A binder at this site had to cover greasy side chains exposed on a row of strands while also satisfying the charged and polar groups around them. Burying the first kind can pay for binding, but burying the second without a partner costs energy. The target was a small secreted protein from Fusarium, and the binder was a helical miniprotein of 87 residues.

Target sequence: MHYTTILSTILSLAVATSANAAALNPRATRKANEFVSDNCAQGTASYEHNSGFINDVTMDDTSNSVYFAAGPWFYYDGKTENGGSCTGNLLGSWANDNDHPCVNLNQRGGDSRRIRCVRWNNGI

Starting binder: MKGFIKRFIKELKKMIKKVEKVMKEKGESDEGKDLLKDLKDVLKVNEDGYKKWDSFSEEKQESEEKKLVTLFAIVLKMFLRFMKENQ

Predicted complex (target, then binder):
């Protein structure tokens, strides 16, 4: 009973999140744009990753924030290796229904592990 | 309180086994490999969170719950899509 109810609630949330993302931006270009500042300040852009085909993107060592669009994005503390996927530990995610598209690479609410790689998640 | 994490761990392990079975029976694919990575990474976050749960403040527990629910929802959707496409 409780198990089924919890699972149904999670499934409903996942469907609603996906439907909202698709309805709002069905063909949005993926973005994981890097900034030297820690708050995506205008004028501090460093590397742009704007494409419908980007997947795993290593964050440059000089970058301190990233601006996301057309999620979801997972972020990791290990860089890509040999053109493969992000490595290391999964630190968290950004989803389209977050109201804070700019993510500080060096800390997030008391988590001080540096994001070194971001991975577009194919669940939409 | 932390019972929901146990349920997530159980479901993640089941999803991993089913994806592995599909890939063993119908051939490996880049899509299946990507899904396995995501499932295993989310599983590890849940296992670590379960171990540390009682050491978290109430405020931390609330934020961690939101994180775990969001991660699970994303990979569950990937899983359902994969299974539908690979019946």
């Amino acid at each position: 009973m409780h198990y089924t109810t919890i699972l149904s609630t999670i499934l409903s949330l996942a469907v609603a999140t996906s439907a909202n993302a698709a309805a709002l931006n069905p063909r949005a270009t993926r973005k994981a744009n890097e900034f030297v500042s820690d708050n995506c300040a205008q004028g501090t852009a460093s590397y742009e990753h704007n494409s419908g085909f980007i997947n795993d993107v290593t964050m440059d060592d000089t970058s301190n924030s990233v601006y996301f669009a057309a999620g979801p994005w997972f972020y990791y503390d290990g860089k890509t290796e040999n053109g493969g996927s992000c490595t290391g530990n999964l630190l968290g995610s950004w989803a389209n229904d977050n109201d804070h598209p700019c993510v500080n690479l060096n800390q997030r609410g008391g988590d001080s592990r540096r994001i070194r790689c971001v991975r577009w998640n194919n669940g939409i | 309180m932390k019972g929901f994490i146990k349920r997530f761990i159980k479901e993640l392990k089941k999803m991993i086994k089913k994806v592995e079975k599909v890939m063993k029976e119908k051939g490996e694919s880049d899509e299946g490999k990507d899904l396995l990575k995501d499932l295993k990474d989310v599983l590890k976050v849940n296992e670590d969170g379960y171990k540390k749960w009682d050491s978290f403040s109430e405020e931390k527990q609330e934020s961690e719950e939101k994180k775990l629910v969001t991660l699970f929802a994303i990979v569950l959707k990937m899983f359902l899509r994969f299974m539908k496409e690979n019946q």

All structures and binding changes here were predicted by computation, and none was confirmed by measurement. Each mutant carried a pair of binder mutations and was compared with the incumbent, the best design up to that point.

The first mutant combined K14I and T70D. K14 in helix 1 had no steady contact, and T70 in helix 3 grazed target S93. The predicted verdict was a severely impaired binder. No reliable complex emerged. A carboxylate pressed against the target's strands may have been costly, though the two mutations could not be separated.

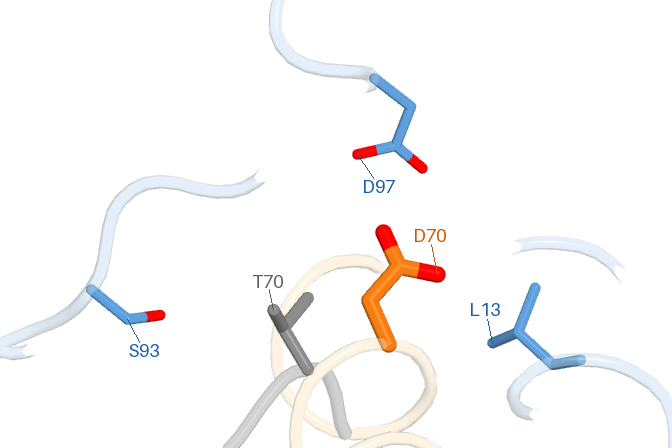
T70D overlaid on the earlier pose near target L13, S93 and D97, with the old side chain gray, the new one orange and target residues blue. Here and below, any dashes link polar atoms that lie close in one sampled model; some don't hold up in repeat predictions, and the text doesn't count them.

Next came E11K, at a helix 1 position without a lasting contact, and I74V, where helix 3 rested on target P72 and F74. With these, predicted binding came out far weaker than the incumbent's. The model could not place the binder with confidence. Valine may have fitted the hydrophobic patch less well, but the charge reversal could also have mattered.

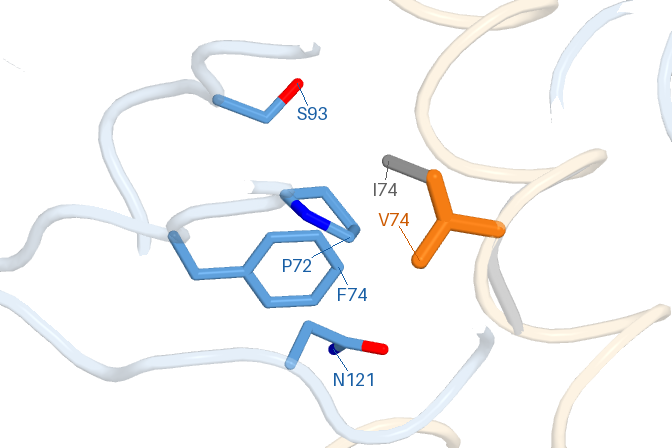
I74V overlaid on the earlier pose beside target P72, F74 and S93.

V45A and L71D changed residues in helices 2 and 3 that both leaned on target L90. The modeling suggested that the pair greatly loosened binding. There was no trustworthy pose to inspect, but shrinking one of the leucine's partners and charging the other plausibly spoiled its burial.

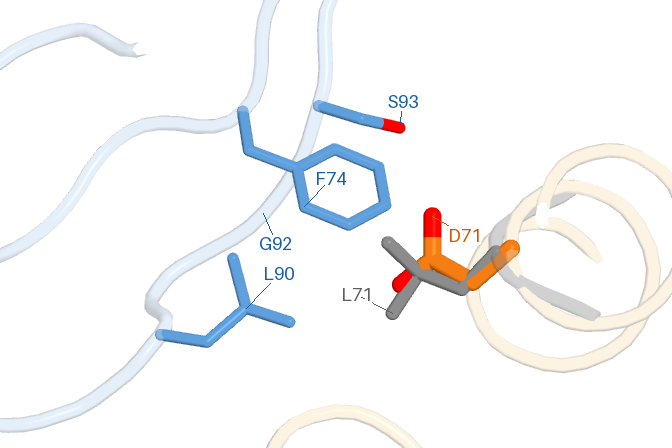
L71D overlaid on the earlier pose near target F74, L90 and G92.

F8N replaced a ring that lay against target I10, and L71I altered the leucine on target L90. Per the model, binding moved upward. The binder shifted: N8 made no steady contact, I71 met target F74, and binder K67 and R81 gained contacts with target G92 and N122, respectively. Isoleucine may have seated helix 3 better while keeping it hydrophobic, although neither mutation was tested alone. This mutant became the incumbent.

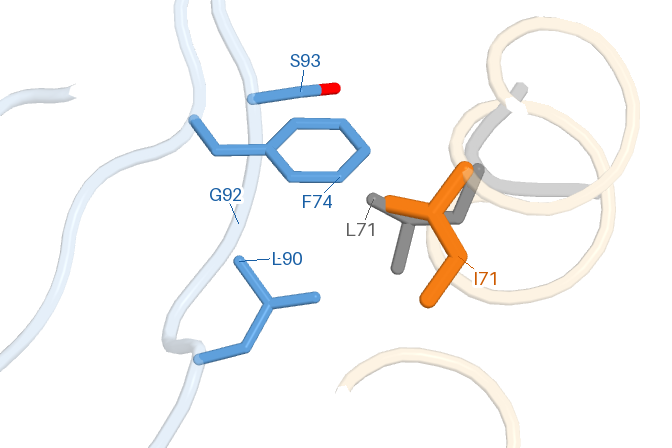
L71I among target F74, L90, G92 and S93.

K37W and V45F both lay in helix 2. K37 had packed against target S85 and R119 and hydrogen-bonded to the C86 backbone, while V45 touched target L90. The computed verdict was a badly impaired binder. No convincing complex formed, perhaps because two large rings crowded the helix away from the strands.

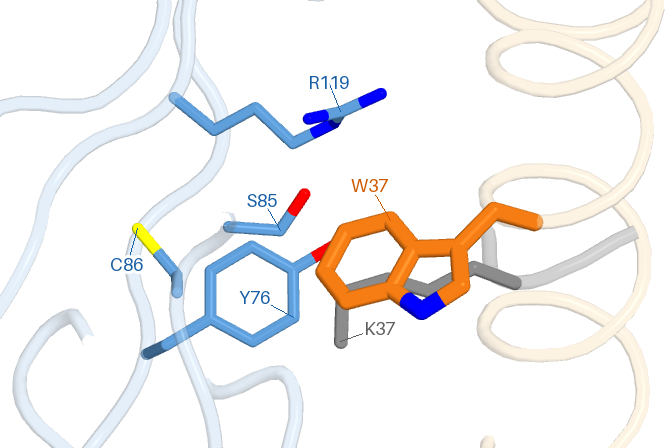
K37W near target Y76, S85, C86 and R119.

M1L changed a terminal residue with no persistent contact, and D38W replaced an aspartate that touched target F74 and formed a salt bridge with R119. Binding was predicted to be much weaker than the incumbent's, with no dependable pose. Tryptophan could not have kept the salt bridge, making it the likelier cause.

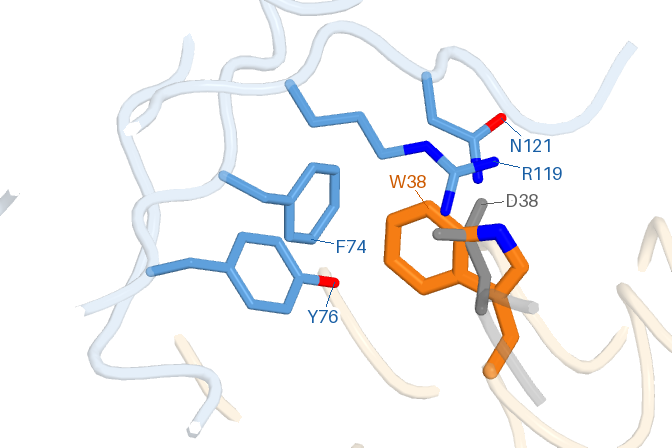
D38W near target F74, Y76, R119 and N121.

R7M and K14I followed in helix 1, where R7 brushed target Y3 and K14 had no regular partner. The modeled complex suggested essentially unchanged binding. M7 reached target T4, I14 found no partner, and binder K77 lost its packing on target I124. These helix 1 positions seemed to matter little, which cast suspicion on T70D in the first mutant.

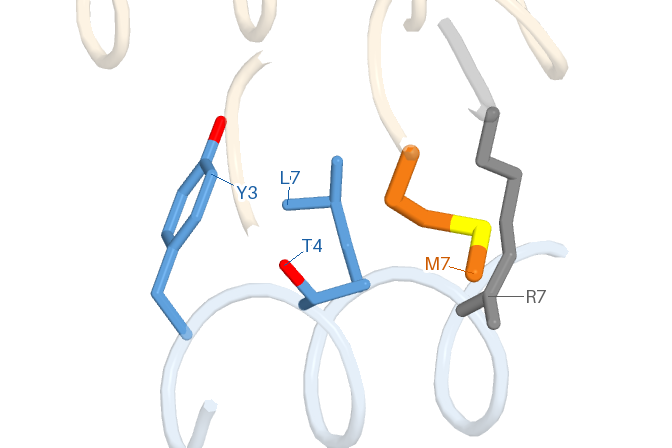
R7M beside target Y3, T4 and L7.

D34S altered a helix 2 residue that held target R119 through a salt bridge and a backbone hydrogen bond. K60F removed a helix 3 charge close to the like-charged target R113. Per the model, binding moved neither up nor down. In a shifted pose, S34 kept the backbone bond and replaced the salt bridge with a hydrogen bond. F60 lay on target G110 and D111, while binder K77 left target G123. A hydroxyl apparently could stand in for this carboxylate, and the incumbent stayed.

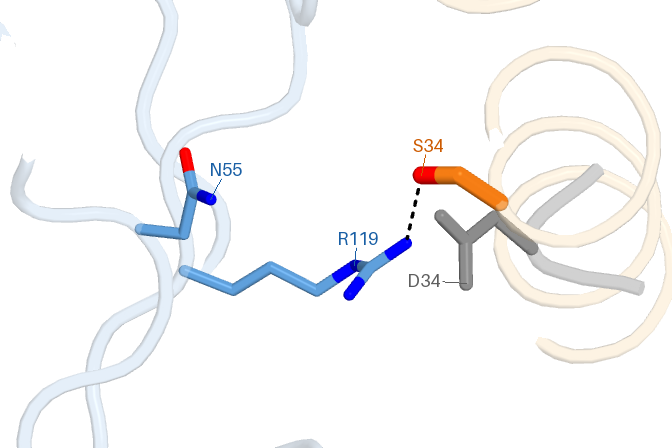
D34S with target N55 and R119.

M1F changed the unengaged terminus, and M78F enlarged a helix 3 residue lying on target N121. The predicted verdict was a strongly impaired binder. F1 remained unengaged, and F78 moved onto target N122 and G123. Binder D38 and I74 picked up target N121, but binder V75 lost target F74. The rigid ring may have disturbed the central packing, though the contacts hardly explained so large a drop.

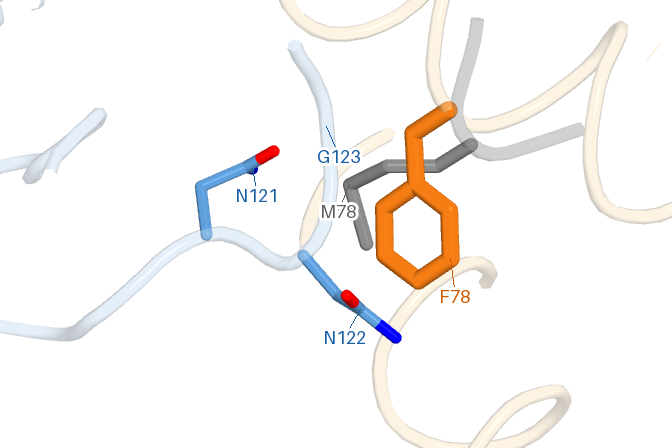
M78F against target N121, N122 and G123.

F72I and K77R both sat in helix 3. F72 by then had no stable contact, while K77 packed on target G123 and I124 and bonded to the I124 backbone. Computed binding came out about equal to the incumbent's. The pose shifted and I72 stayed free. R77 packed on the same residues and bonded to the G123 backbone instead, so either long, basic side chain seemed to serve.

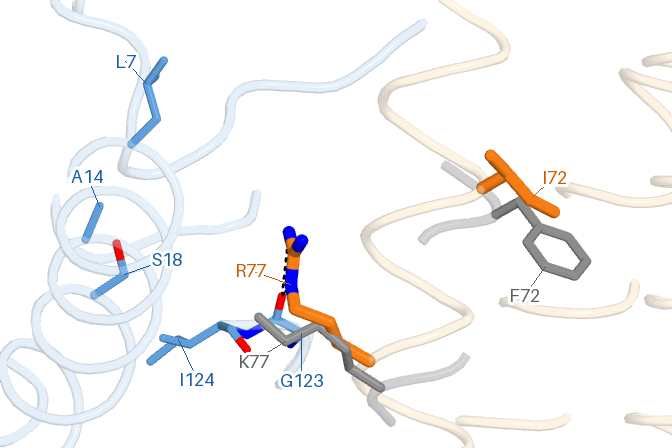
K77R and F72I with target A14, S18, G123 and I124.

F4T removed a helix 1 ring from target Y3, and M78L replaced the methionine on target N121. The modeled complex suggested no real change in binding. T4 lost the contact, while L78 touched target N121 and I124. As the binder shifted, its I74 gained target N121, but K77 and R81 lost packing on the target's tail. Gains and losses may have canceled.

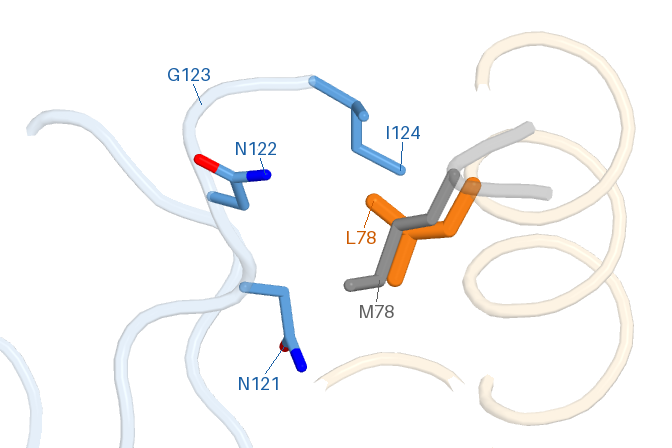
M78L beside target N121, N122, G123 and I124.

K37Y changed the lysine spanning target S85, C86 and R119, and I74L changed the isoleucine over target P72 and F74. Per the model, binding fell sharply, and no credible pose remained. Leucine is as greasy as isoleucine but branches differently, so shape may have mattered there, as may the added ring at 37.

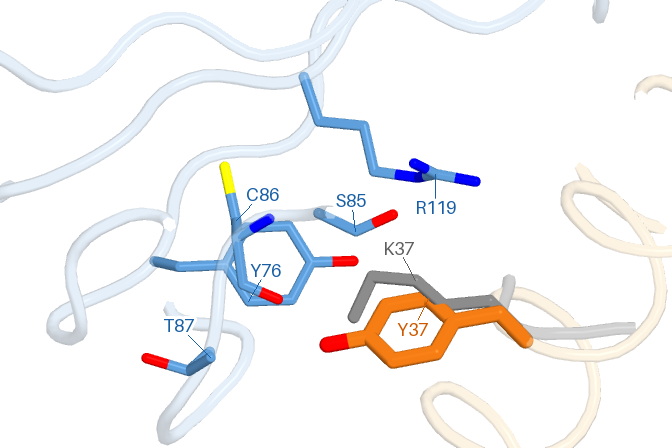
K37Y overlaid on the earlier pose near target Y76, S85, C86 and R119.

D34S returned, again replacing the aspartate paired with target R119, this time with S63E at a helix 3 position lacking a steady contact. The predicted verdict was an improved binder. S34 hydrogen-bonded to R119 as before, E63 just reached target G110, and the shifted binder lost K77's packing on target G123 and I124. Because D34S had been neutral alongside K60F, the glutamate was the likelier contributor, perhaps attracted by the target's nearby arginines. Both mutations entered the incumbent.

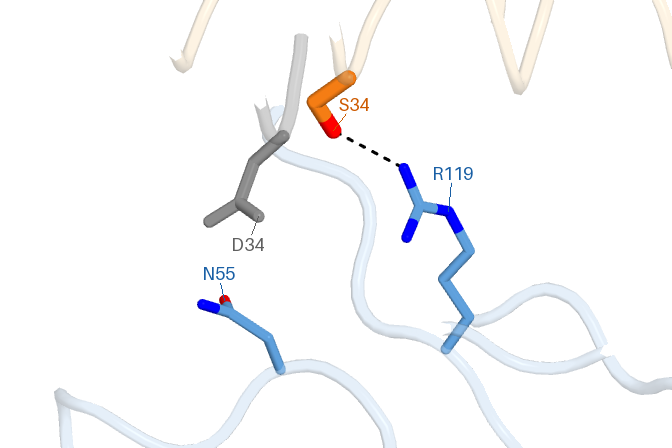
D34S near target N55 and R119.

R7E changed a residue now out of steady contact, and D38E lengthened the aspartate on target F74 and R119. With these, predicted binding came out weaker than the incumbent's. E7 stayed unengaged. E38 kept the F74 contact and salt bridge and also packed against R119, but binder S34 lost its backbone bond to that arginine. The extra methylene may have upset the geometry shared by the two binder residues.

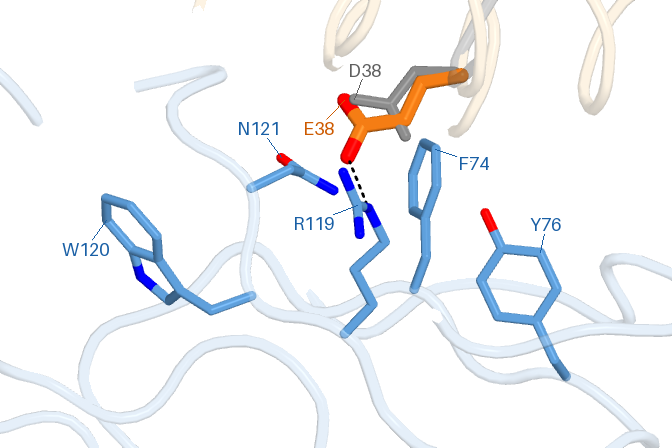
D38E, with the old binder overlaid on the new pose, near target F74, Y76 and R119.

D41I and V42L changed neighbors in helix 2. D41 had hydrogen-bonded to target Y76 and packed on Y76 and L90, while V42 touched target F74. The modeling suggested drastically looser binding and gave no reliable pose. Isoleucine could not partner the tyrosine hydroxyl, and leucine may have been too large for its space.

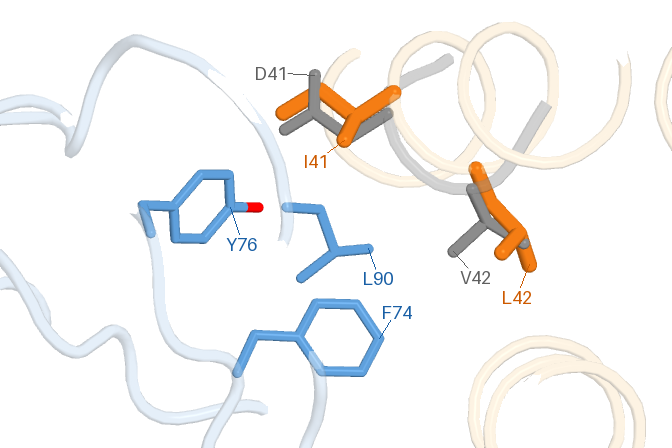
D41I and V42L overlaid on the earlier pose by target F74, Y76 and L90.

E63Y replaced the glutamate that skimmed target G110, and M78L replaced the methionine now spanning target N121 to G123. Per the model, binding moved upward. Y63 packed on target R108, G110 and D111 and hydrogen-bonded to the L91 backbone, while L78 kept N121 and G123. The pose shifted, bringing binder E59 onto target G109 and G110, with a hydrogen bond to the G110 backbone. Tyrosine probably suited this loop by offering both a flat face and a hydroxyl, and M78L had shown no benefit when paired with F4T. This mutant took over as incumbent.

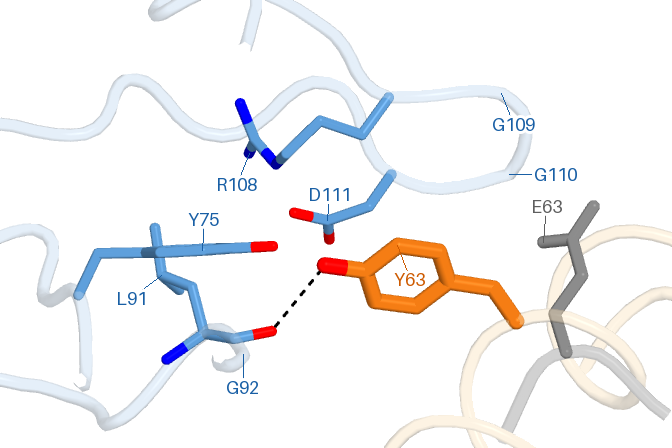
E63Y, with the old binder overlaid on the new pose, near target L91, R108, G110 and D111.

S34A removed the hydroxyl bonded to target R119, and K37Y again replaced the lysine on target S85, C86 and R119. The computed verdict was an impaired binder. In the shifted pose, A34 only grazed R119, and binder R81 lost its packing on target I124. Y37 preserved the lysine's contacts, so the missing hydrogen bonds at 34 were the more visible explanation, though losing the charge at 37 may have contributed.

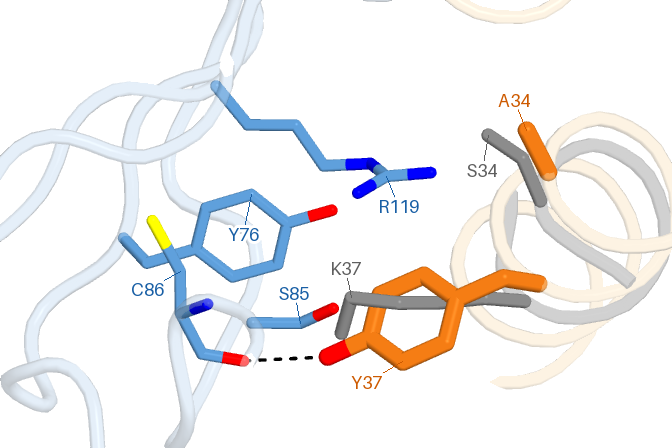
K37Y and S34A near target Y76, S85, C86 and R119.

V42F enlarged the valine on target F74, and I74T put a hydroxyl into the residue covering target P72 and F74. Predicted binding came out weaker than the incumbent's. F42 turned to target L90, while T74 kept the isoleucine's partners. The binder shifted and gained contacts through S34, K60 and I71, but E59 lost its hold on target G109 and G110. A poorer fit around F74 may have outweighed the gains.

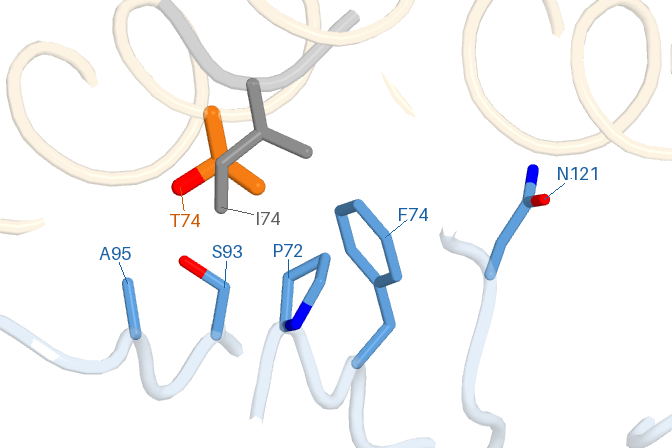
I74T beside target P72, F74 and S93.

The best design was therefore the incumbent produced by E63Y and M78L. Relative to the start it carried F8N, D34S, S63Y, L71I and M78L, and it was predicted to bind far better, with a confidently modeled interface.

Final binder: MKGFIKRNIKELKKMIKKVEKVMKEKGESDEGKSLLKDLKDVLKVNEDGYKKWDSFSEEKQEYEEKKLVTIFAIVLKLFLRFMKENQ

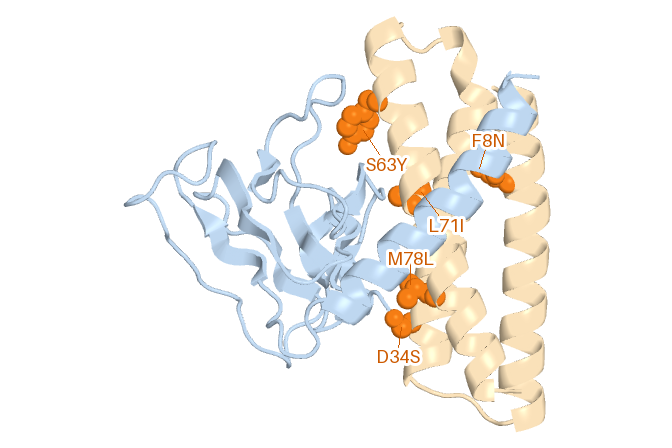
The final complex, with the target pale blue, the binder pale orange and side chains that differ from the start as orange spheres.

For this target, the predictions favored an interface carried by helices 2 and 3, with little reliance on helix 1. At its center, binder V42, V45, I71, I74 and V75 covered target P72, F74 and L90 with compact, branched hydrophobic side chains. Every mutant that changed 42, 45 or 74 fared worse, although each carried a second mutation.

Around that center, the predictions favored specific polar partners: serine or aspartate at 34 and aspartate at 38 for target R119, lysine at 37 for the target C86 backbone, and aspartate at 41 for target Y76. At the edges they favored tyrosine at 63 against the target loop from R108 to D111, a basic residue at 77, and leucine or methionine at 78. They argued against acids at 70 and 71, aromatic rings at 37, 38, 42, 45 and 78, and the removal of hydrogen-bonding groups facing target Y76 and R119.